# An antibody Fv against a DUF3847 domain-containing protein

A glutamate stands out on the helical site of our target, a DUF3847 domain-containing protein from Eubacteriales. In the starting complex it faces both positive and negative antibody side chains, while a hydrophobic patch lies further along the site.

Target sequence: MDRSHAQGQETRKRNEQARRELREQERAEREAQITTLRQIRQNPKSSPGEKLRAVELLLELEKQGYFYL

Starting Fv: VH: EVQLVQSGAEVKKPGESLKISCKGSGYLFEVAFIGWVRQMPGKGLEWMGDIFPFLDDTTYSEKFKVQVTISADKSISTAYLQWSSLKASDTAMYYCARARVKPPPLRRDYMDYWGQGTLVTVSS VL: DIVMTQTPLSLSVTPGQPASISCRSSQSLVDSDGDTLLHWYLQKPGQSPQLLIYKASNRFSGVPDRFSGSGSGTDFTLKISRVEAEDVGVYYCSQTLGSSVTFGQGTKVEIK

Predicted complex (target, then binder):
């Protein structure tokens, strides 16, 4: 068994897993942001200005491809 | 790549004012809490308060609420901790940290990312 | 304020051996959704605090699986199954149930 080749394959697997974990964290972050903004928009105690700002931010996230309104 | 970057160390005299900063990047700054944590030399962590920038909503620990002002400028993704008149007992390391939001409604939860700290030294 | 009490305040551990840190709260940390709002942080020497465990038992991203949290209500434990040199520092428990966040006193972990 070539130890140099095996080390190279193991390094690639670790790098691939790290990239997957980063993408999963980024998705979870966006979902939390969307949930927070929707709750502000839907809260009867939010001012009209706060609701408008929440919609603006939700539209920005939709433009980036994270969800649909 | 969430990052919180704090302003540099400060050396001040009693009675002087001070405003230190915490700039957030890599996330939507407005929709997470920024909390401030004091660590006196050789001591533990003390939560001072936080701000939810979207709502400009501040909460203070009872111990700190008349001693400091917490604010944010959403346009530059920056939170601030401010004293109008420093005391020698304000000598400490000050951290900012981003706290997760736990709805409903909105409350702070665990602090997942921390700034590097700002050392404030107040001496005669 | 919710008082958080850690024991021990200092712990000296032989490398490769387990360590256990207790945290007690002055009231239940279970919220109305059933979440336990108890979190653990590590401050390595000369560094900012970093999150280890959130909501009693969930490891934060990048935290080795030798760290585990457990407990319920008012009594909580952080365990390190095999202490390594990089694990030295001060461990803090913290609660976010109250209107103010509070921390335990810290537990200093050293290698002997």
């Amino acid at each position: 068994m070539d130890r140099s080749h095996a080390q190279g394959q193991e390094t690639r697997k670790r790098n691939e897993q790290a990239r997957r974990e980063l993408r999963e964290q980024e998705r979870a972050e966006r979902e939390a942001q969307i949930t927070t903004l929707r709750q502000i928009r839907q809260n009867p105690k939010s001012s009209p200005g706060e609701k408008l700002r929440a919609v603006e931010l939700l539209l920005e996230l939709e433009k980036q491809g994270y969800f649909y309104l | 790549e969430v990052q919180l970057v704090q302003s540099g160390a400060e050396v001040k005299k009693p009675g002087e004012s001070l405003k230190i900063s915490c700039k957030g990047s890599g996330y939507l700054f407005e929709v997470a809490f920024i909390g401030w944590v004091r660590q006196m030399p050789g001591k533990g962590l003390e939560w001072m308060g936080d701000i939810f920038p979207f709502l400009d909503d501040t909460t203070y620990s009872e111990k700190f609420k008349v001693q400091v002002t917490i604010s944010a400028d959403k346009s530059i993704s920056t939170a601030y901790l401010q004293w109008s008149s420093l005391k020698a007992s304000d000598t400490a390391m000050y951290y900012c940290a981003r706290a997760r939001v736990k709805p409903p409604p909105l409350r702070r939860d665990y602090m997942d990312y921390w700034g590097q700290g700002t050392l404030v030294t107040v001496s005669s | 304020d919710i008082v958080m009490t850690q024991t021990p305040l200092s712990l000296s551990v032989t490398p490769g051996q387990p360590a256990s840190i207790s945290c007690r709260s002055s009231q239940s940390l279970v919220d109305s959704d059933g979440d336990t709002l108890l979190h653990w942080y590590l401050q390595k020497p000369g560094q900012s605090p970093q999150l280890l465990i959130y909501k009693a038992s969930n490891r934060f991203s990048g935290v080795p699986d030798r760290f585990s949290g457990s407990g319920s209500g008012t009594d909580f434990t952080l365990k390190i199954s095999r202490v390594e040199a990089e694990d030295v520092g001060v461990y803090y428990c913290s609660q976010t149930l109250g209107s103010s966040v509070t921390f335990g006193q810290g537990t200093k972990v050293e290698i002997k």

Structures and binding changes alike are computed predictions, not measurements. Binder residues carry H: (heavy chain) or L: (light chain), and target residues have no prefix. Numbering is sequential along each chain. Each round modifies the baseline, the best design so far.

## Round 1: V to H at position H:31, V to S at position H:101

H:V31 rests against Q33 and L37, while H:V101 grazes T36. If you make both replacements, predicted binding drops sharply. The variant cannot be placed reliably, so contacts offer no explanation. Histidine may be too bulky or polar beside L37, but neither change is isolated.

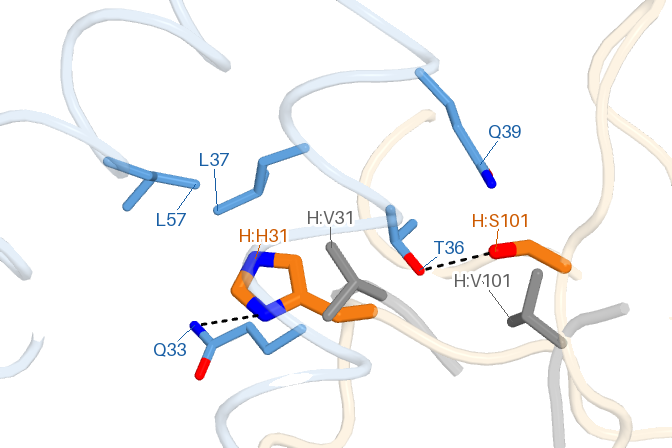
Histidine at H:31 and serine at H:101 near Q33, T36 and L37, with old side chains gray, new ones orange and target residues blue. Throughout, dashed lines are the polar contacts of just the one model drawn; the text goes by what most predictions agree on, which may be fewer bonds.

## Round 2: F to Y at position H:54, L to I at position H:55

H:F54 nestles among L37, I40, E50, R53, A54 and L57, and H:L55 touches E50. Note on this pair: modelled binding falls steeply. No dependable pose emerges. An added hydroxyl and a shifted branch look conservative, yet either or both could disturb the fit.

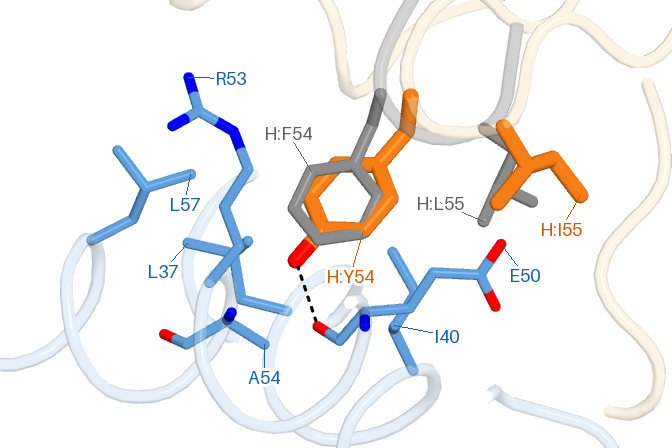
Tyrosine at H:54 and isoleucine at H:55, with I40, E50 and L57.

## Round 3: D to K at position H:112

H:D112 sits close to the site's glutamate, E29, which shares its charge. With lysine on the binder, predicted binding is up, and this becomes the baseline. H:K112 forms a salt bridge with E29, probably turning repulsion into attraction. Elsewhere, H:R100 loses its own bridge to E29, and the H:V31 backbone gains a hydrogen bond to Q33.

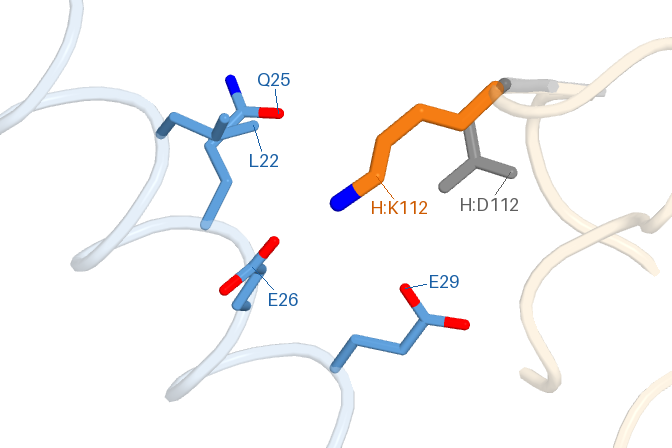
Lysine at H:112 near E26 and E29, with the old binder laid onto the new pose.

## Round 4: E to I at position H:30

H:E30 makes a salt bridge with R53 and leans on L57. What happens to computed binding with isoleucine is that it goes down. H:I30 still meets L57 but cannot pair with the charge of R53, the likely cost. Glutamate stays.

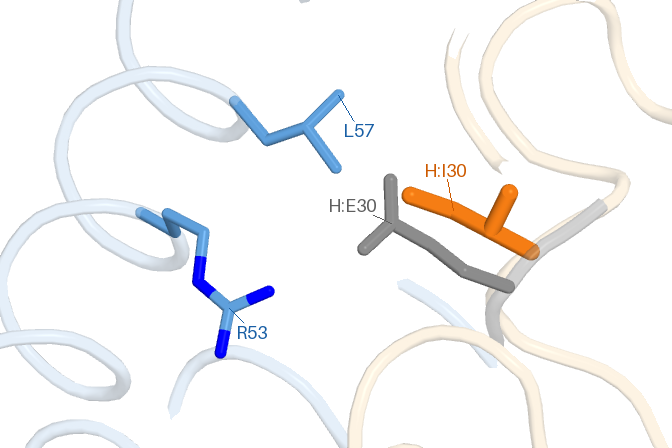
Isoleucine at H:30, with R53 and L57.

## Round 5: V to N at position H:31, P to V at position H:103

H:V31 contacts Q33, T36 and L37, while H:P103 lies against A32 and T35. Once both are replaced, binding is expected to fall far below the baseline. The pose is too uncertain to read. As in round 1, a polar residue at H:31 may suit L37 poorly, although losing proline could also loosen CDR-H3.

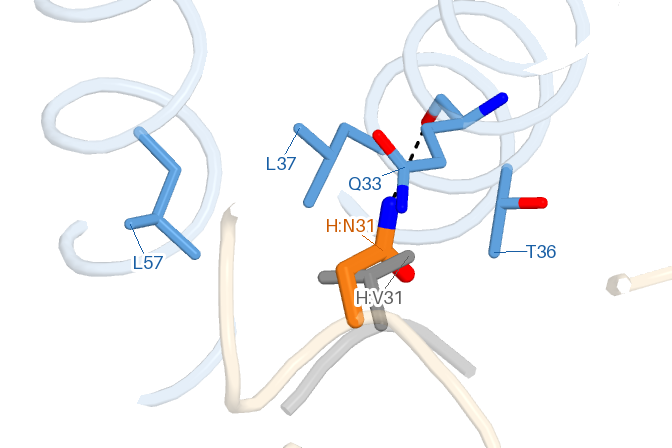
Asparagine at H:31, with Q33, T36 and L37.

## Round 6: R to Y at position H:98, R to I at position H:100

H:R98 now only brushes E29 and Q33, and H:R100 rests against E29. If you replace both arginines, predicted binding goes up, giving a new baseline. H:Y98 grazes Q33, H:I100 keeps the E29 contact, and H:L55 reaches I40. With H:K112 already pairing with E29, the arginines may have been surplus charge.

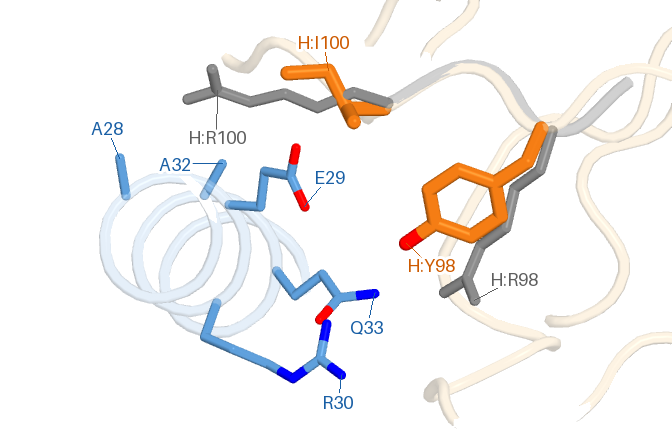
Tyrosine at H:98 and isoleucine at H:100, with E29, A32 and Q33.

## Round 7: I to R at position H:100, K to D at position H:112

H:I100 lies against E29, and H:K112 pairs with its charge. Note on these reversions: computed binding goes far down. H:R100 regains its salt bridge, but H:D112 again puts like charges together, and H:V101 slips away from A32 and Q33. Repulsion and lost packing may both contribute.

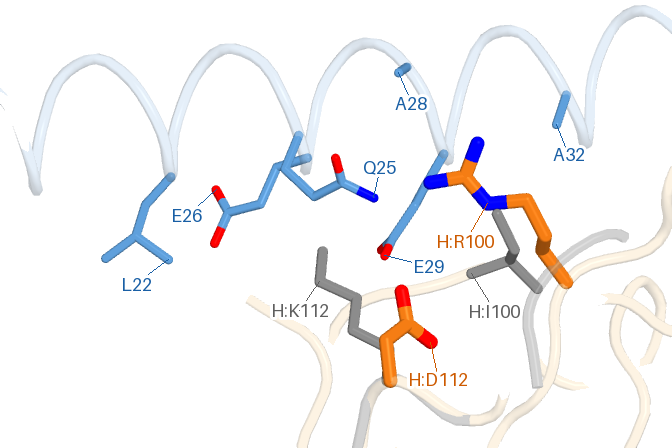
Arginine at H:100 and aspartate at H:112, with E26, E29 and A32.

## Round 8: F to E at position H:54

H:F54 covers the patch around L37, I40, A54 and L57. With glutamate there, predicted binding is far below the baseline. No trustworthy pose results. This lone replacement probably costs aromatic packing while bringing a negative charge to a hydrophobic surface beside E50.

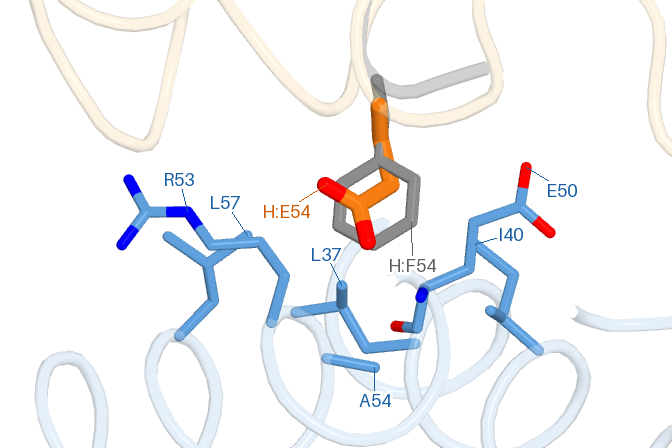
Glutamate at H:54, with L37, I40, E50 and L57.

## Round 9: D to S at position H:109, K to D at position H:112

H:D109 has no lasting target contact, while H:K112 bridges to E29. What happens to modelled binding is that it stays about level, and the baseline stands. H:D112 faces a like charge again, but H:Y110 gains a hydrogen bond to E29. That bond, or removing the charge at H:109, may compensate. Alternatively, round 7's drop may owe much to arginine at H:100.

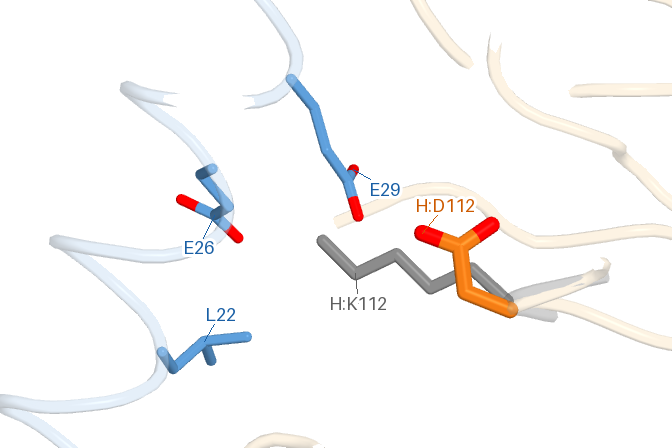
Aspartate at H:112, with L22, E26 and E29.

## Round 10: Y to H at position H:27, L to I at position H:106

H:Y27 skims R30, and H:L106 sits against T36. Once both replacements are made, binding is expected to increase, and both enter the baseline. H:H27 still only skims R30, whereas H:I106 reaches I40 as well as T36, and H:V101 settles onto T36. Better helix packing is plausible, though neither replacement can take sole credit.

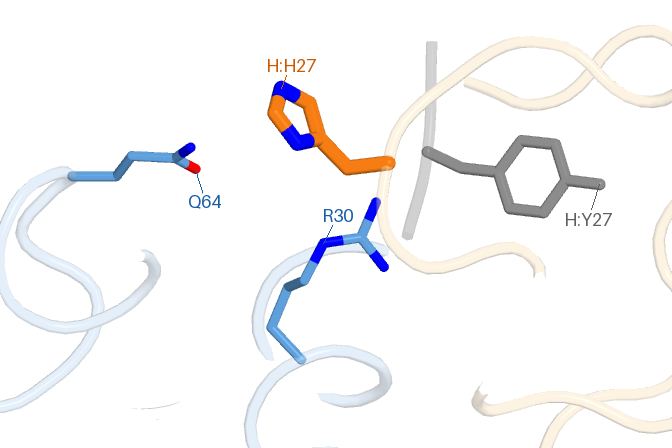
Histidine at H:27, with R30 and Q64.

## Round 11: K to H at position H:112, S to L at position L:61

H:K112 pairs with E29, and L:S61 touches L22. If you make these replacements, predicted binding hardly moves, so neither is kept. H:H112 hydrogen-bonds to E29, and L:L61 spreads across E21, L22 and Q25. Extra packing may offset the lost salt bridge, or both changes may matter little.

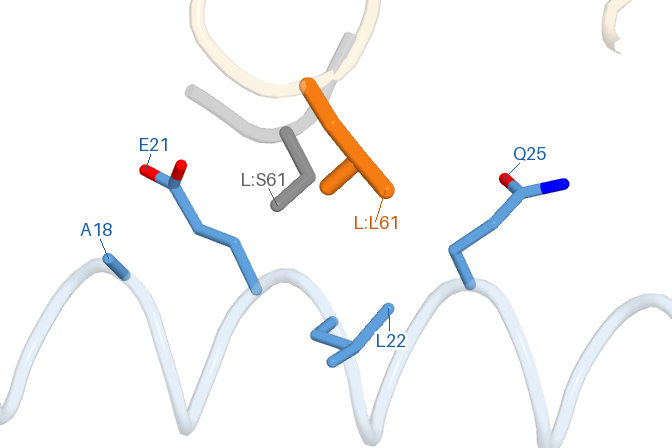
Leucine at L:61, with E21, L22 and Q25.

## Round 12: V to E at position H:101, K to H at position H:112

H:V101 fits against A32, Q33 and T36, while H:K112 bridges to E29. Note on this variant: computed binding goes down. H:E101 makes only glancing contact, H:H112 hydrogen-bonds to E29, and H:Y98 loses its hold on E29. Since histidine was tolerated in round 11, suspicion falls on the new glutamate.

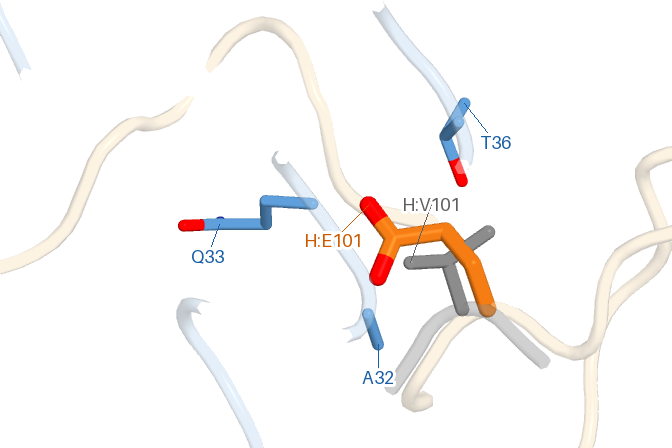
Glutamate at H:101, with A32, Q33 and T36.

## Round 13: F to D at position H:52, L to V at position H:55

H:F52 lightly contacts T36 and I40, and H:L55 lies against I40 and E50. With both replacements on the binder, predicted binding is down sharply. The pose is unreliable, so any reason is tentative: adding charge and shortening leucine may both weaken the hydrophobic cover over I40.

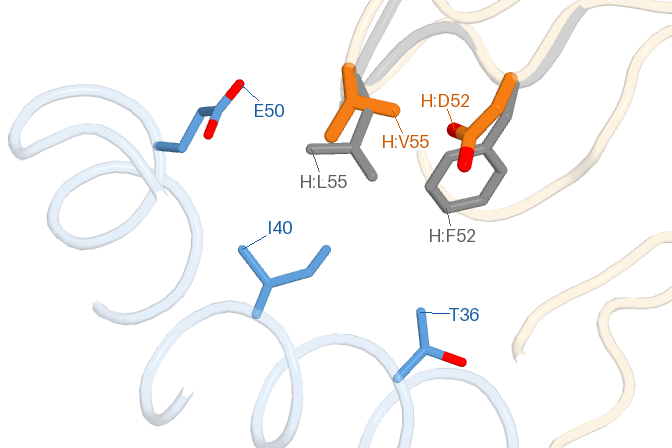
Aspartate at H:52 and valine at H:55 near T36, I40 and E50, with the variant laid onto the earlier pose.

## Round 14: F to Y at position H:54, Y to K at position H:98

H:F54 occupies the hydrophobic patch, and H:Y98 hydrogen-bonds to E29 and Q33. What happens to modelled binding is that it stays roughly put, leaving the baseline unchanged. H:Y54 preserves the ring's contacts and adds hydrogen bonds to the backbone of E50 and A54, while H:K98 bridges to E29. Tyrosine evidently can fit, which casts suspicion on isoleucine at H:55 in round 2, although the background differs.

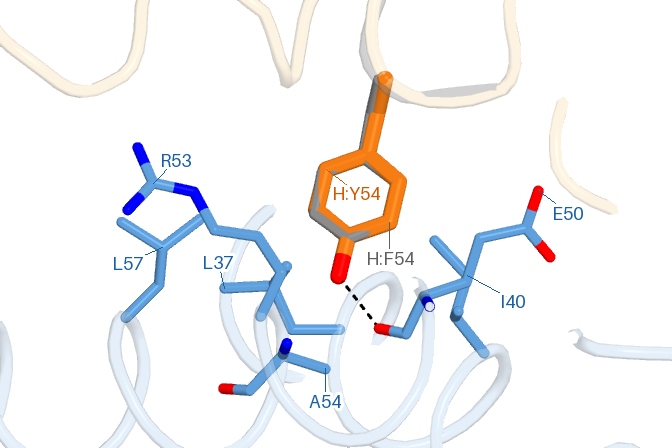
Tyrosine at H:54, with L37, E50, A54 and L57.

## Round 15: E to F at position H:30, S to M at position L:61

H:E30 pairs with R53 and touches L57, while L:S61 meets L22. Once both are replaced, binding is expected to decrease relative to the baseline. The L57 and L22 contacts survive, but the salt bridge disappears. As in round 4, that loss is the likeliest cause.

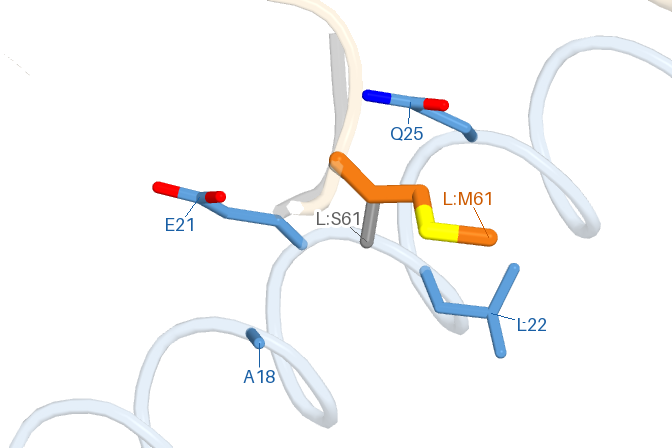
Methionine at L:61, with E21, L22 and Q25.

## The final design

The best design is the baseline from round 10, predicted to bind far better than the start, with a confidently modelled interface. It carries Y to H at position H:27, R to Y at H:98, R to I at H:100, L to I at H:106 and D to K at H:112.

Final Fv: VH: EVQLVQSGAEVKKPGESLKISCKGSGHLFEVAFIGWVRQMPGKGLEWMGDIFPFLDDTTYSEKFKVQVTISADKSISTAYLQWSSLKASDTAMYYCAYAIVKPPPIRRDYMKYWGQGTLVTVSS VL: DIVMTQTPLSLSVTPGQPASISCRSSQSLVDSDGDTLLHWYLQKPGQSPQLLIYKASNRFSGVPDRFSGSGSGTDFTLKISRVEAEDVGVYYCSQTLGSSVTFGQGTKVEIK

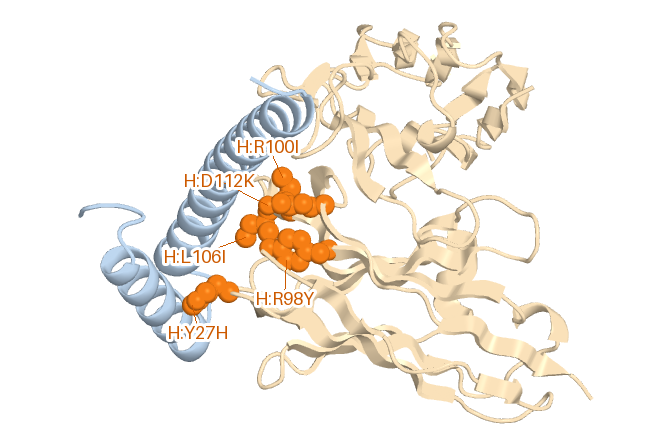
The whole final complex, with the target pale blue, the binder pale orange and side chains that differ from the start as orange spheres.

## What this target wants

The predictions favor an aromatic ring at H:54 against the patch around L37, I40 and L57, with leucine beside it at H:55 and glutamate at H:30 to pair with R53. Along the helix from A32 to I40, they favor nonpolar side chains: H:V31, H:V101, H:P103 and H:I106, although these positions are only ever changed in pairs.

Around E29, the favored arrangement is lysine at H:112, tyrosine at H:98 and isoleucine at H:100. Some alternatives at H:112 and H:98 hold level in combination, and larger side chains at L:61 show no clear benefit.

The predictions argue against an acid at H:54 and against trading the R53 salt bridge for hydrophobic bulk. More tentatively, they disfavor polar residues at H:31, acids at H:52 or H:101, beta-branched residues at H:55, and restoring H:R100 together with H:D112.